The target is quinol monooxygenase YgiN from Flavobacterium.

Target sequence: MNKTINLRVKRDVDRDIELKILKLKGSLITKGYTEIIHIADENEDFYLNSFSTSPDHKKEAEDFILDYISNNNLADTITLVSTKN

Starting nanobody binder, numbered sequentially: DVQLVESGGGLVQPGGSLRLSCAASGFTSSDYVMGWFRQAPGKEREFIGAIGSNPGIIYYAISERGRFTISRDNSKNTLYLQMNSLRPEDTAVYYCAALDYITLDIIDPELYDYWGQGTLVTVSS

The two are predicted to dock like this:
Amino acid sequence: MNKTINLRVKRDVDRDIELKILKLKGSLITKGYTEIIHIADENEDFYLNSFSTSPDHKKEAEDFILDYISNNNLADTITLVSTKN
Amino acid sequence: DVQLVESGGGLVQPGGSLRLSCAASGFTSSDYVMGWFRQAPGKEREFIGAIGSNPGIIYYAISERGRFTISRDNSKNTLYLQMNSLRPEDTAVYYCAALDYITLDIIDPELYDYWGQGTLVTVSS
């Protein structure tokens, strides 16, 4: 049974941060975690991005996302909303 | 000399299916973010989903989860929207659009550079 990963992504960011976010999303494809993202306006400040991955990949994908956030100083920009399951 | 031409709209009964096509000319669609939007009478254009440039992530509006499928045939330079389980509230003019640079605001219709003329879908018994 597939597992869902939810990301809260800040809207209106500068170009350098936007490119880092797009590189993260591209890396999710390259690593085989997903090819599909569901997207919505959450509020004035954030988008909600949701994708499904296999149970075997969920922890690996979450660890990759958290490492990417840390290594790129994106803690104010991207939040991993669902860290359980 | 960029053109986007939607086709495949028409009258369908509730619960039915339609496949819309968007033929692109004057550019290579796989180099663009290609999106589907719709506009019901008296409403704003609404994001349905998009497919990114090569290789591209497929995006769907959360509200359309599971009923619509976006695909692209690069050999025909054509974008598709498969619509299943149609309801009367899906009645709208459906548009394809192209965005020629990367941005996170792919759901904002004002950021898309090129638009087709639209194809009318009517879902009625």

Every structure and binding outcome here is computed, not measured.

## Mutant 1

Problem: Binder I107, in CDR3, rests against target I39 and Y47. How does I107Y affect recognition?

Solution: Predicted recognition suffers greatly, and no reliable binding arrangement emerges. The ring may be too bulky here. The start remains the running best.

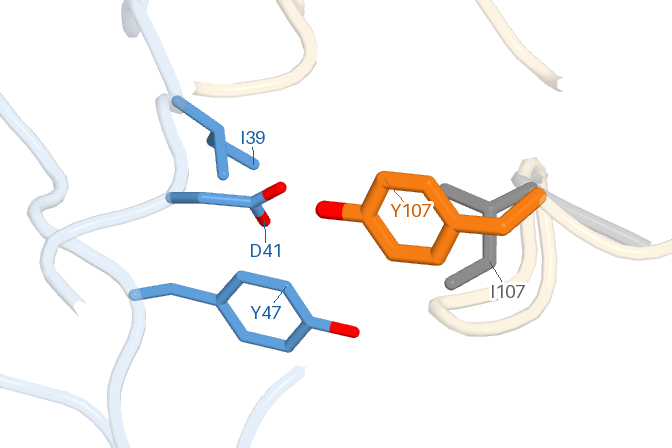
I107Y with target I39, D41 and Y47, showing the old side chain gray, the new orange and the target blue. The close-ups each come from a single predicted structure, whose polar contacts are dashed; the text goes by what most predictions agree on, which may be fewer bonds.

## Mutant 2

Problem: Binder I58, in CDR2, forms backbone hydrogen bonds with target E35 and I37. What is the binding outcome of I58F?

Solution: A predicted reduction, with uncertain docking. Isoleucine favors an extended backbone and may support this strand pairing better.

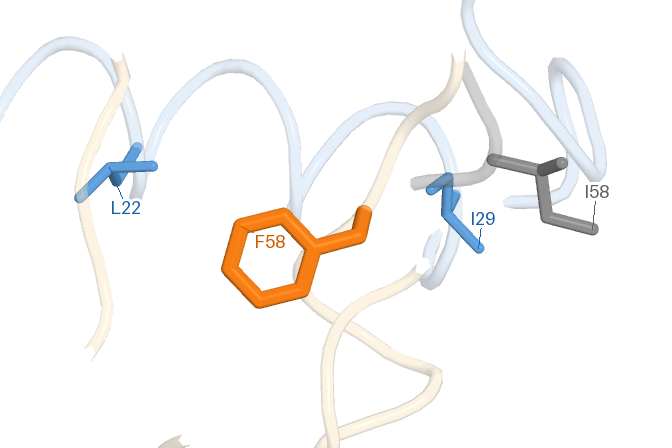
I58F with target L22 and I29.

## Mutant 3

Problem: Binder Y59, in CDR2, lies against target I37 and I39. Determine whether binding rises after Y59R.

Solution: No, predicted binding falls sharply, leaving no convincing complex. Charged arginine probably covers these hydrophobic residues poorly.

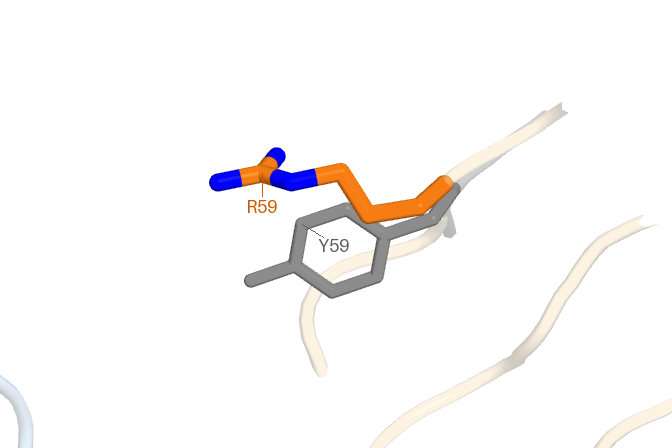
Y59R in the binder.

## Mutant 4

Problem: Binder L104, in CDR3, contacts target helix residues E18, I21 and L22, and its backbone hydrogen-bonds to E18. Does L104G improve or worsen binding?

Solution: It greatly worsens predicted binding, and the binder's placement becomes unreliable. Glycine likely leaves a cavity and loosens the loop.

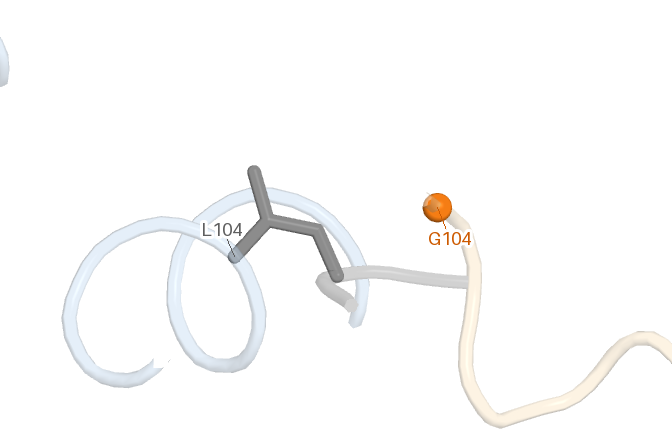
L104G in the binder.

## Mutant 5

Problem: Binder I107 still touches target I39 and Y47. What does I107K do to recognition?

Solution: Modelled recognition suffers severely, without a dependable docked structure. Lysine's charge is probably costly to bury against these side chains.

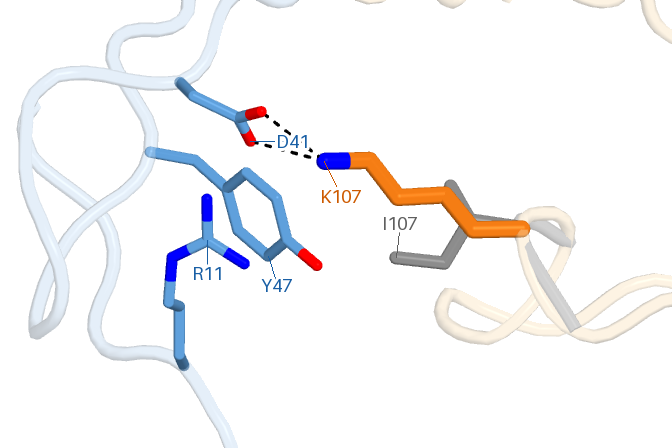
I107K with target R11, D41 and Y47.

## Mutant 6

Problem: Binder Y59 covers target I37 and I39. What is the outcome of Y59I?

Solution: A large reduction in predicted binding, with no settled orientation. Hydrophobicity alone seems insufficient, so tyrosine's reach, flat ring or hydroxyl may matter.

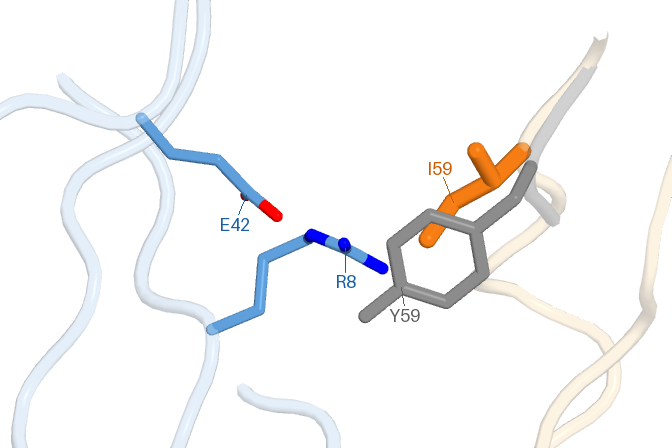
Y59I with target R8 and E42.

## Mutant 7

Problem: Binder I57, in CDR2, nestles among target K25, I29 and I37. Determine whether binding rises after I57K.

Solution: No, computed binding falls steeply, and the new contacts are uncertain. Lysine may spoil the nonpolar packing and repel target K25.

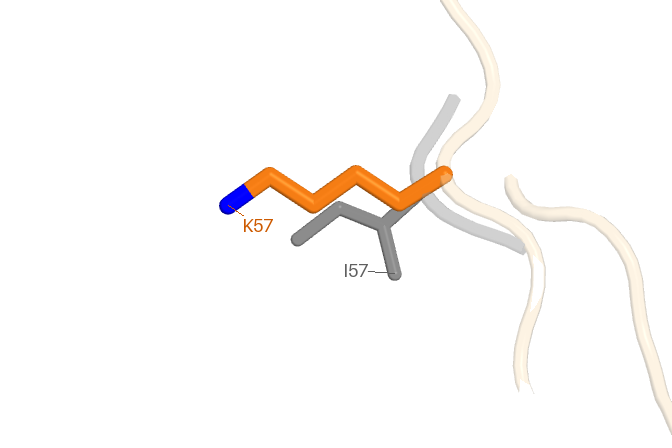
I57K in the binder.

## Mutant 8

Problem: Binder Y59 meets target I37 and I39, while binder I102, in CDR3, touches target L22 and hydrogen-bonds through its backbone to R15. Does Y59A+I102E improve or worsen binding?

Solution: It worsens predicted binding greatly, yielding no trustworthy complex. Both substitutions remove nonpolar surface, so either could be responsible. The start is still the running best.

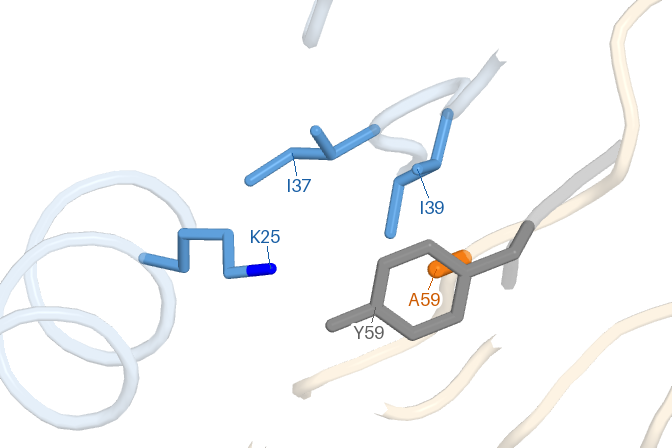
Y59A with target K25, I37 and I39.

## Mutant 9

Problem: Binder D108, in CDR3, has no consistent target contact. How does D108R affect recognition?

Solution: Predicted recognition improves, making this the running best. Binder D105 now leans on target Y47, while the arginine sits near the similarly charged target R11. That repulsion cannot explain the gain, but removing a negative charge near target D12 might.

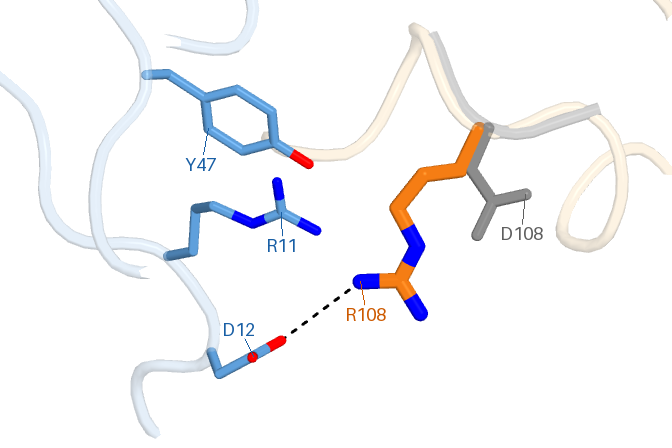
D108R with target R11, D12 and Y47.

## Mutant 10

Problem: Binder S29, in CDR1, makes no lasting target contact. Binder D105, in CDR3, touches and hydrogen-bonds to target Y47, close to acidic D12 and E18. What is the outcome of S29F+D105G?

Solution: An improvement in predicted binding, and both substitutions join the running best. F29 remains unengaged and G105 only grazes target Y47. Binder L104 gains target V9 and Y47, and binder I58 gains target I36, while binder Y59 and Y101 lose target I39 and R15, respectively. Relief of charge repulsion plausibly allows closer packing, though neither substitution is tested alone.

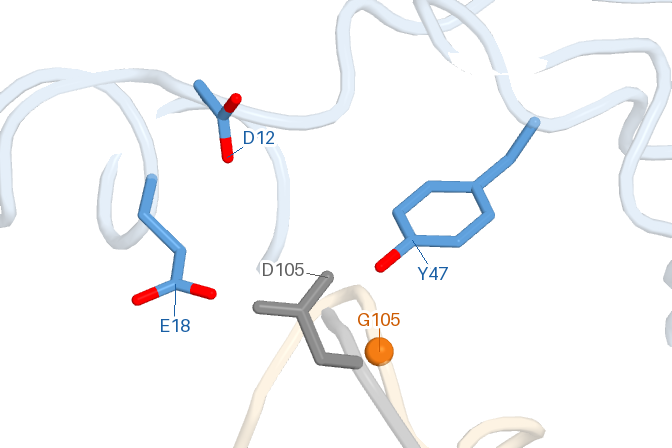
D105G with target D12, E18 and Y47.

## Mutant 11

Problem: Binder I107 now sits against target A40 and Y47. Determine whether binding rises after I107F.

Solution: No, predicted binding falls markedly. The ring contacts target I39, D41 and Y47, but binder L104 loses target V9 and binder R108 loses target Y47. Despite some gains elsewhere, the bulk seems to unseat its neighbors.

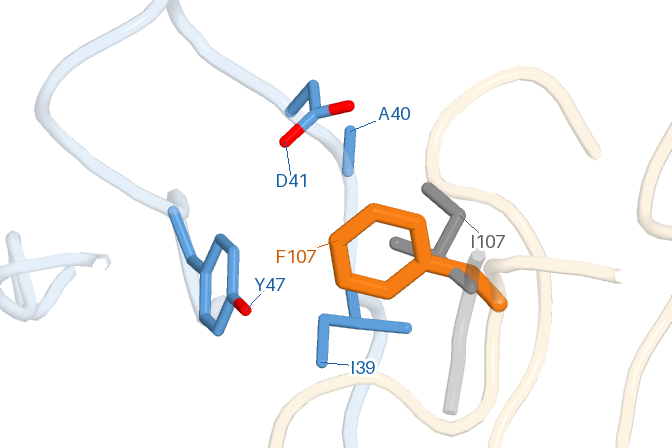
I107F with target I39, A40, D41 and Y47.

## Mutant 12

Problem: Binder G52, in CDR2, has no regular partner on the target. Does G52D improve or worsen binding?

Solution: It improves predicted binding and enters the running best. D52 also lacks a stable target contact, but binder Y59 gains a hydrogen bond to target K25, while binder Y60 loses its packing against target H38. The benefit may be indirect, through loop shape or attraction toward that lysine.

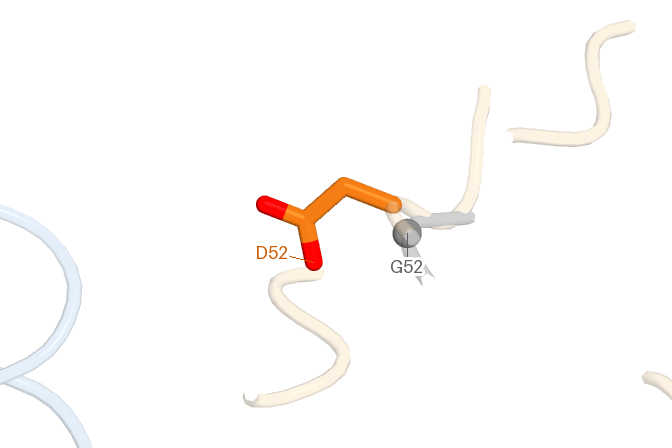
G52D in the binder.

## Mutant 13

Problem: Binder I102 contacts target R15 and L22, and binder L104 fits among target V9, E18, I21, L22 and Y47. What does I102Q+L104Y do to recognition?

Solution: Modelled recognition suffers heavily. Both positions keep their backbone hydrogen bonds but lose target L22, and Y104 reaches target K25 and hydrogen-bonds to N49. The new contacts apparently cannot replace a snug hydrophobic fit, though this pair alone cannot assign blame.

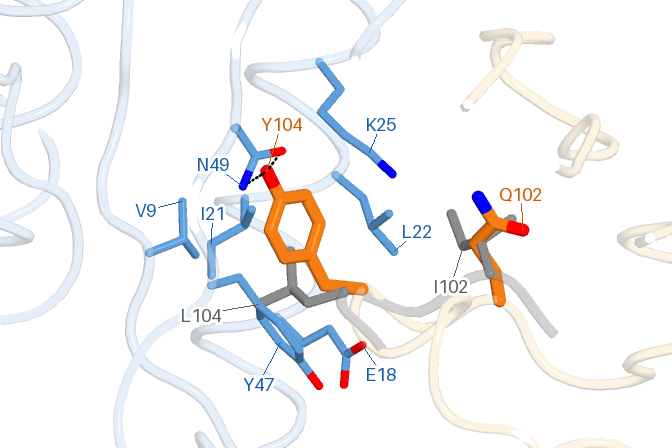
I102Q+L104Y with target residues including E18, L22, K25 and N49.

## Mutant 14

Problem: Binder T103, in CDR3, hydrogen-bonds to target E18. What is the binding outcome of T103W?

Solution: A predicted reduction. Tryptophan lies against target E18 without that bond, and binder Y59 loses its hold on target K25. A small hydroxyl probably suits the carboxylate better than a large ring.

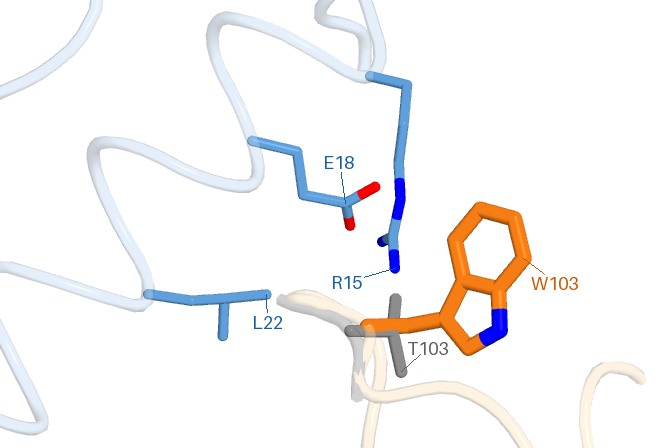
T103W with target R15, E18 and L22.

## Mutant 15

Problem: Binder L104 is surrounded by target V9, E18, I21, L22 and Y47. Determine whether binding rises after L104Y alone.

Solution: No, predicted binding falls sharply even without I102Q. Tyrosine reaches target V13 and hydrogen-bonds to the backbone of K10 and R11, but again loses L22. The site appears to prefer leucine's size and shape.

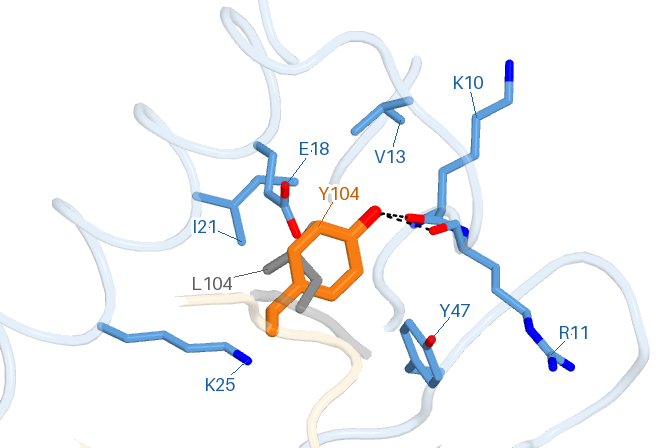
L104Y with target residues including K10, R11, V13 and E18.

## Mutant 16

Problem: Binder I57 now touches target K25, G26, I29 and I37. Does I57R improve or worsen binding?

Solution: It severely worsens computed binding, with no credible docking. Like lysine, arginine probably brings unwelcome charge to a largely nonpolar patch beside target K25.

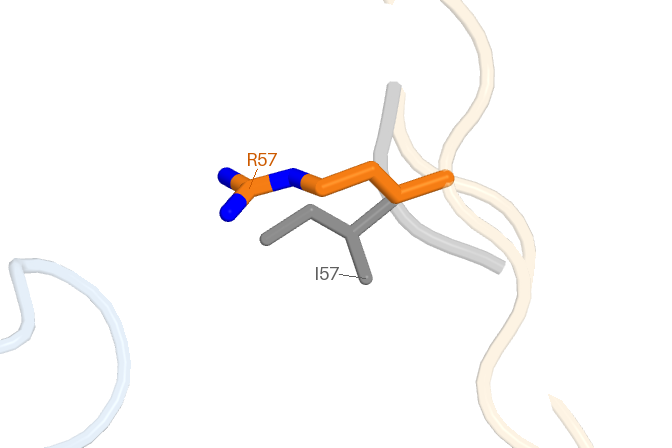
I57R in the binder.

## Mutant 17

Problem: Binder Y59 now rests on target K25, I37 and I39 and hydrogen-bonds to K25. How does Y59K affect recognition?

Solution: Predicted recognition suffers greatly, leaving the interface unresolved. Lysine lacks both ring and hydroxyl and may repel target K25.

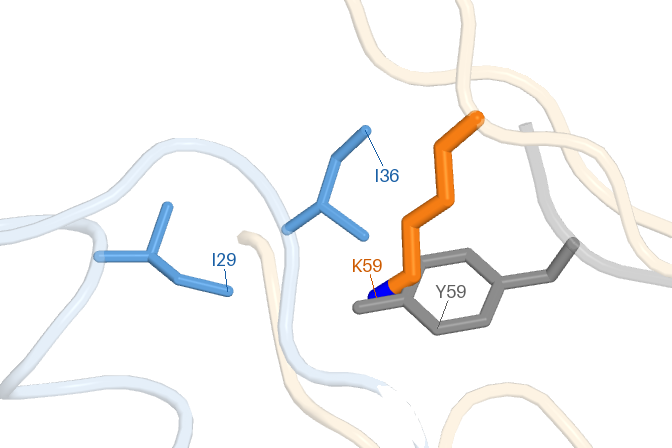
Y59K with target I29 and I36.

## Mutant 18

Problem: Binder Y59 contacts target K25, I37 and I39. What is the outcome of Y59R in the current running best?

Solution: A large reduction in predicted binding, again without a reliable complex. The substitutions carried forward do not seem to make this tyrosine dispensable.

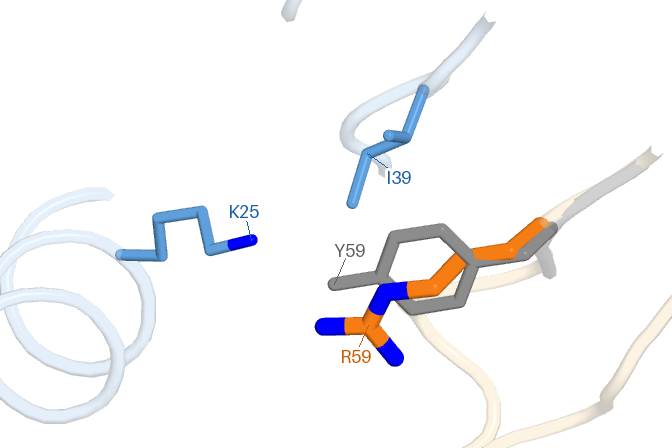
Y59R with target K25 and I39.

## Mutant 19

Problem: Binder T103 still hydrogen-bonds to target E18. Determine whether binding rises after T103E.

Solution: No, modelled binding falls steeply. Glutamate scarcely meets target E18, binder I102 loses its bond to target R15, and binder Y59 separates from target K25. Repulsion between the carboxylates likely shifts the loop.

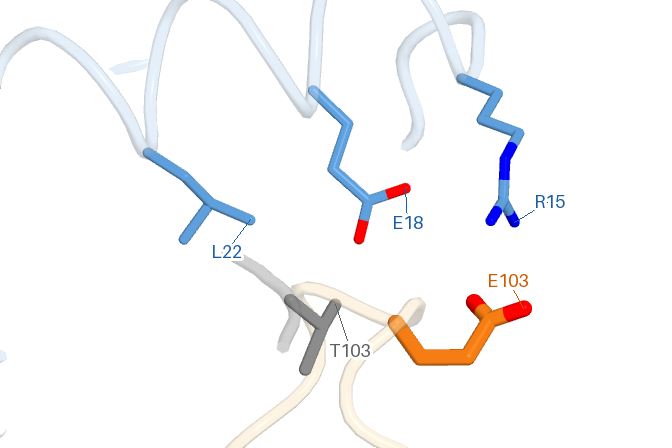
T103E with target R15, E18 and L22.

## What the target wants

The overall best is S29F+G52D+D105G+D108R, with a confidently modelled interface and far better predicted binding than the start.

Final sequence: DVQLVESGGGLVQPGGSLRLSCAASGFTFSDYVMGWFRQAPGKEREFIGAIDSNPGIIYYAISERGRFTISRDNSKNTLYLQMNSLRPEDTAVYYCAALDYITLGIIRPELYDYWGQGTLVTVSS

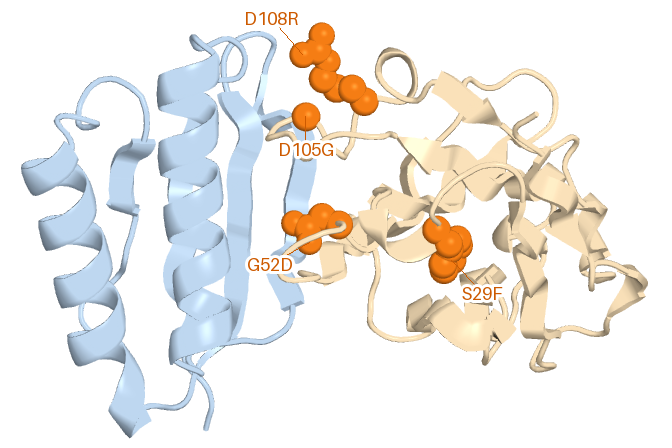
The final complex, with the target pale blue, the binder pale orange and the substituted side chains as orange spheres.

The predictions favor a binder that grips both a strand and a helix of the target. Binder I58 and framework residues Y60 and I62 pair with the backbone of target I37 and I39, with isoleucine preferred over phenylalanine at 58. Alongside, binder position 57 favors nonpolar isoleucine, and 59 a tyrosine that covers target I37 and I39 while bonding to K25.

In CDR3, the predictions favor threonine at 103 to bond with target E18, leucine at 104 between the target's helix and Y47, and compact isoleucine at 107. Binder I102 adds contacts with target R15 and L22. Shedding acidic residues from this loop also appears helpful: the best design has glycine at 105 and arginine at 108, which forms a salt bridge with target D12.

The predictions disfavor positive charge at binder positions 57, 59 and 107, aromatic bulk at 103, 104 and 107, glycine at 104, and an acid facing target E18.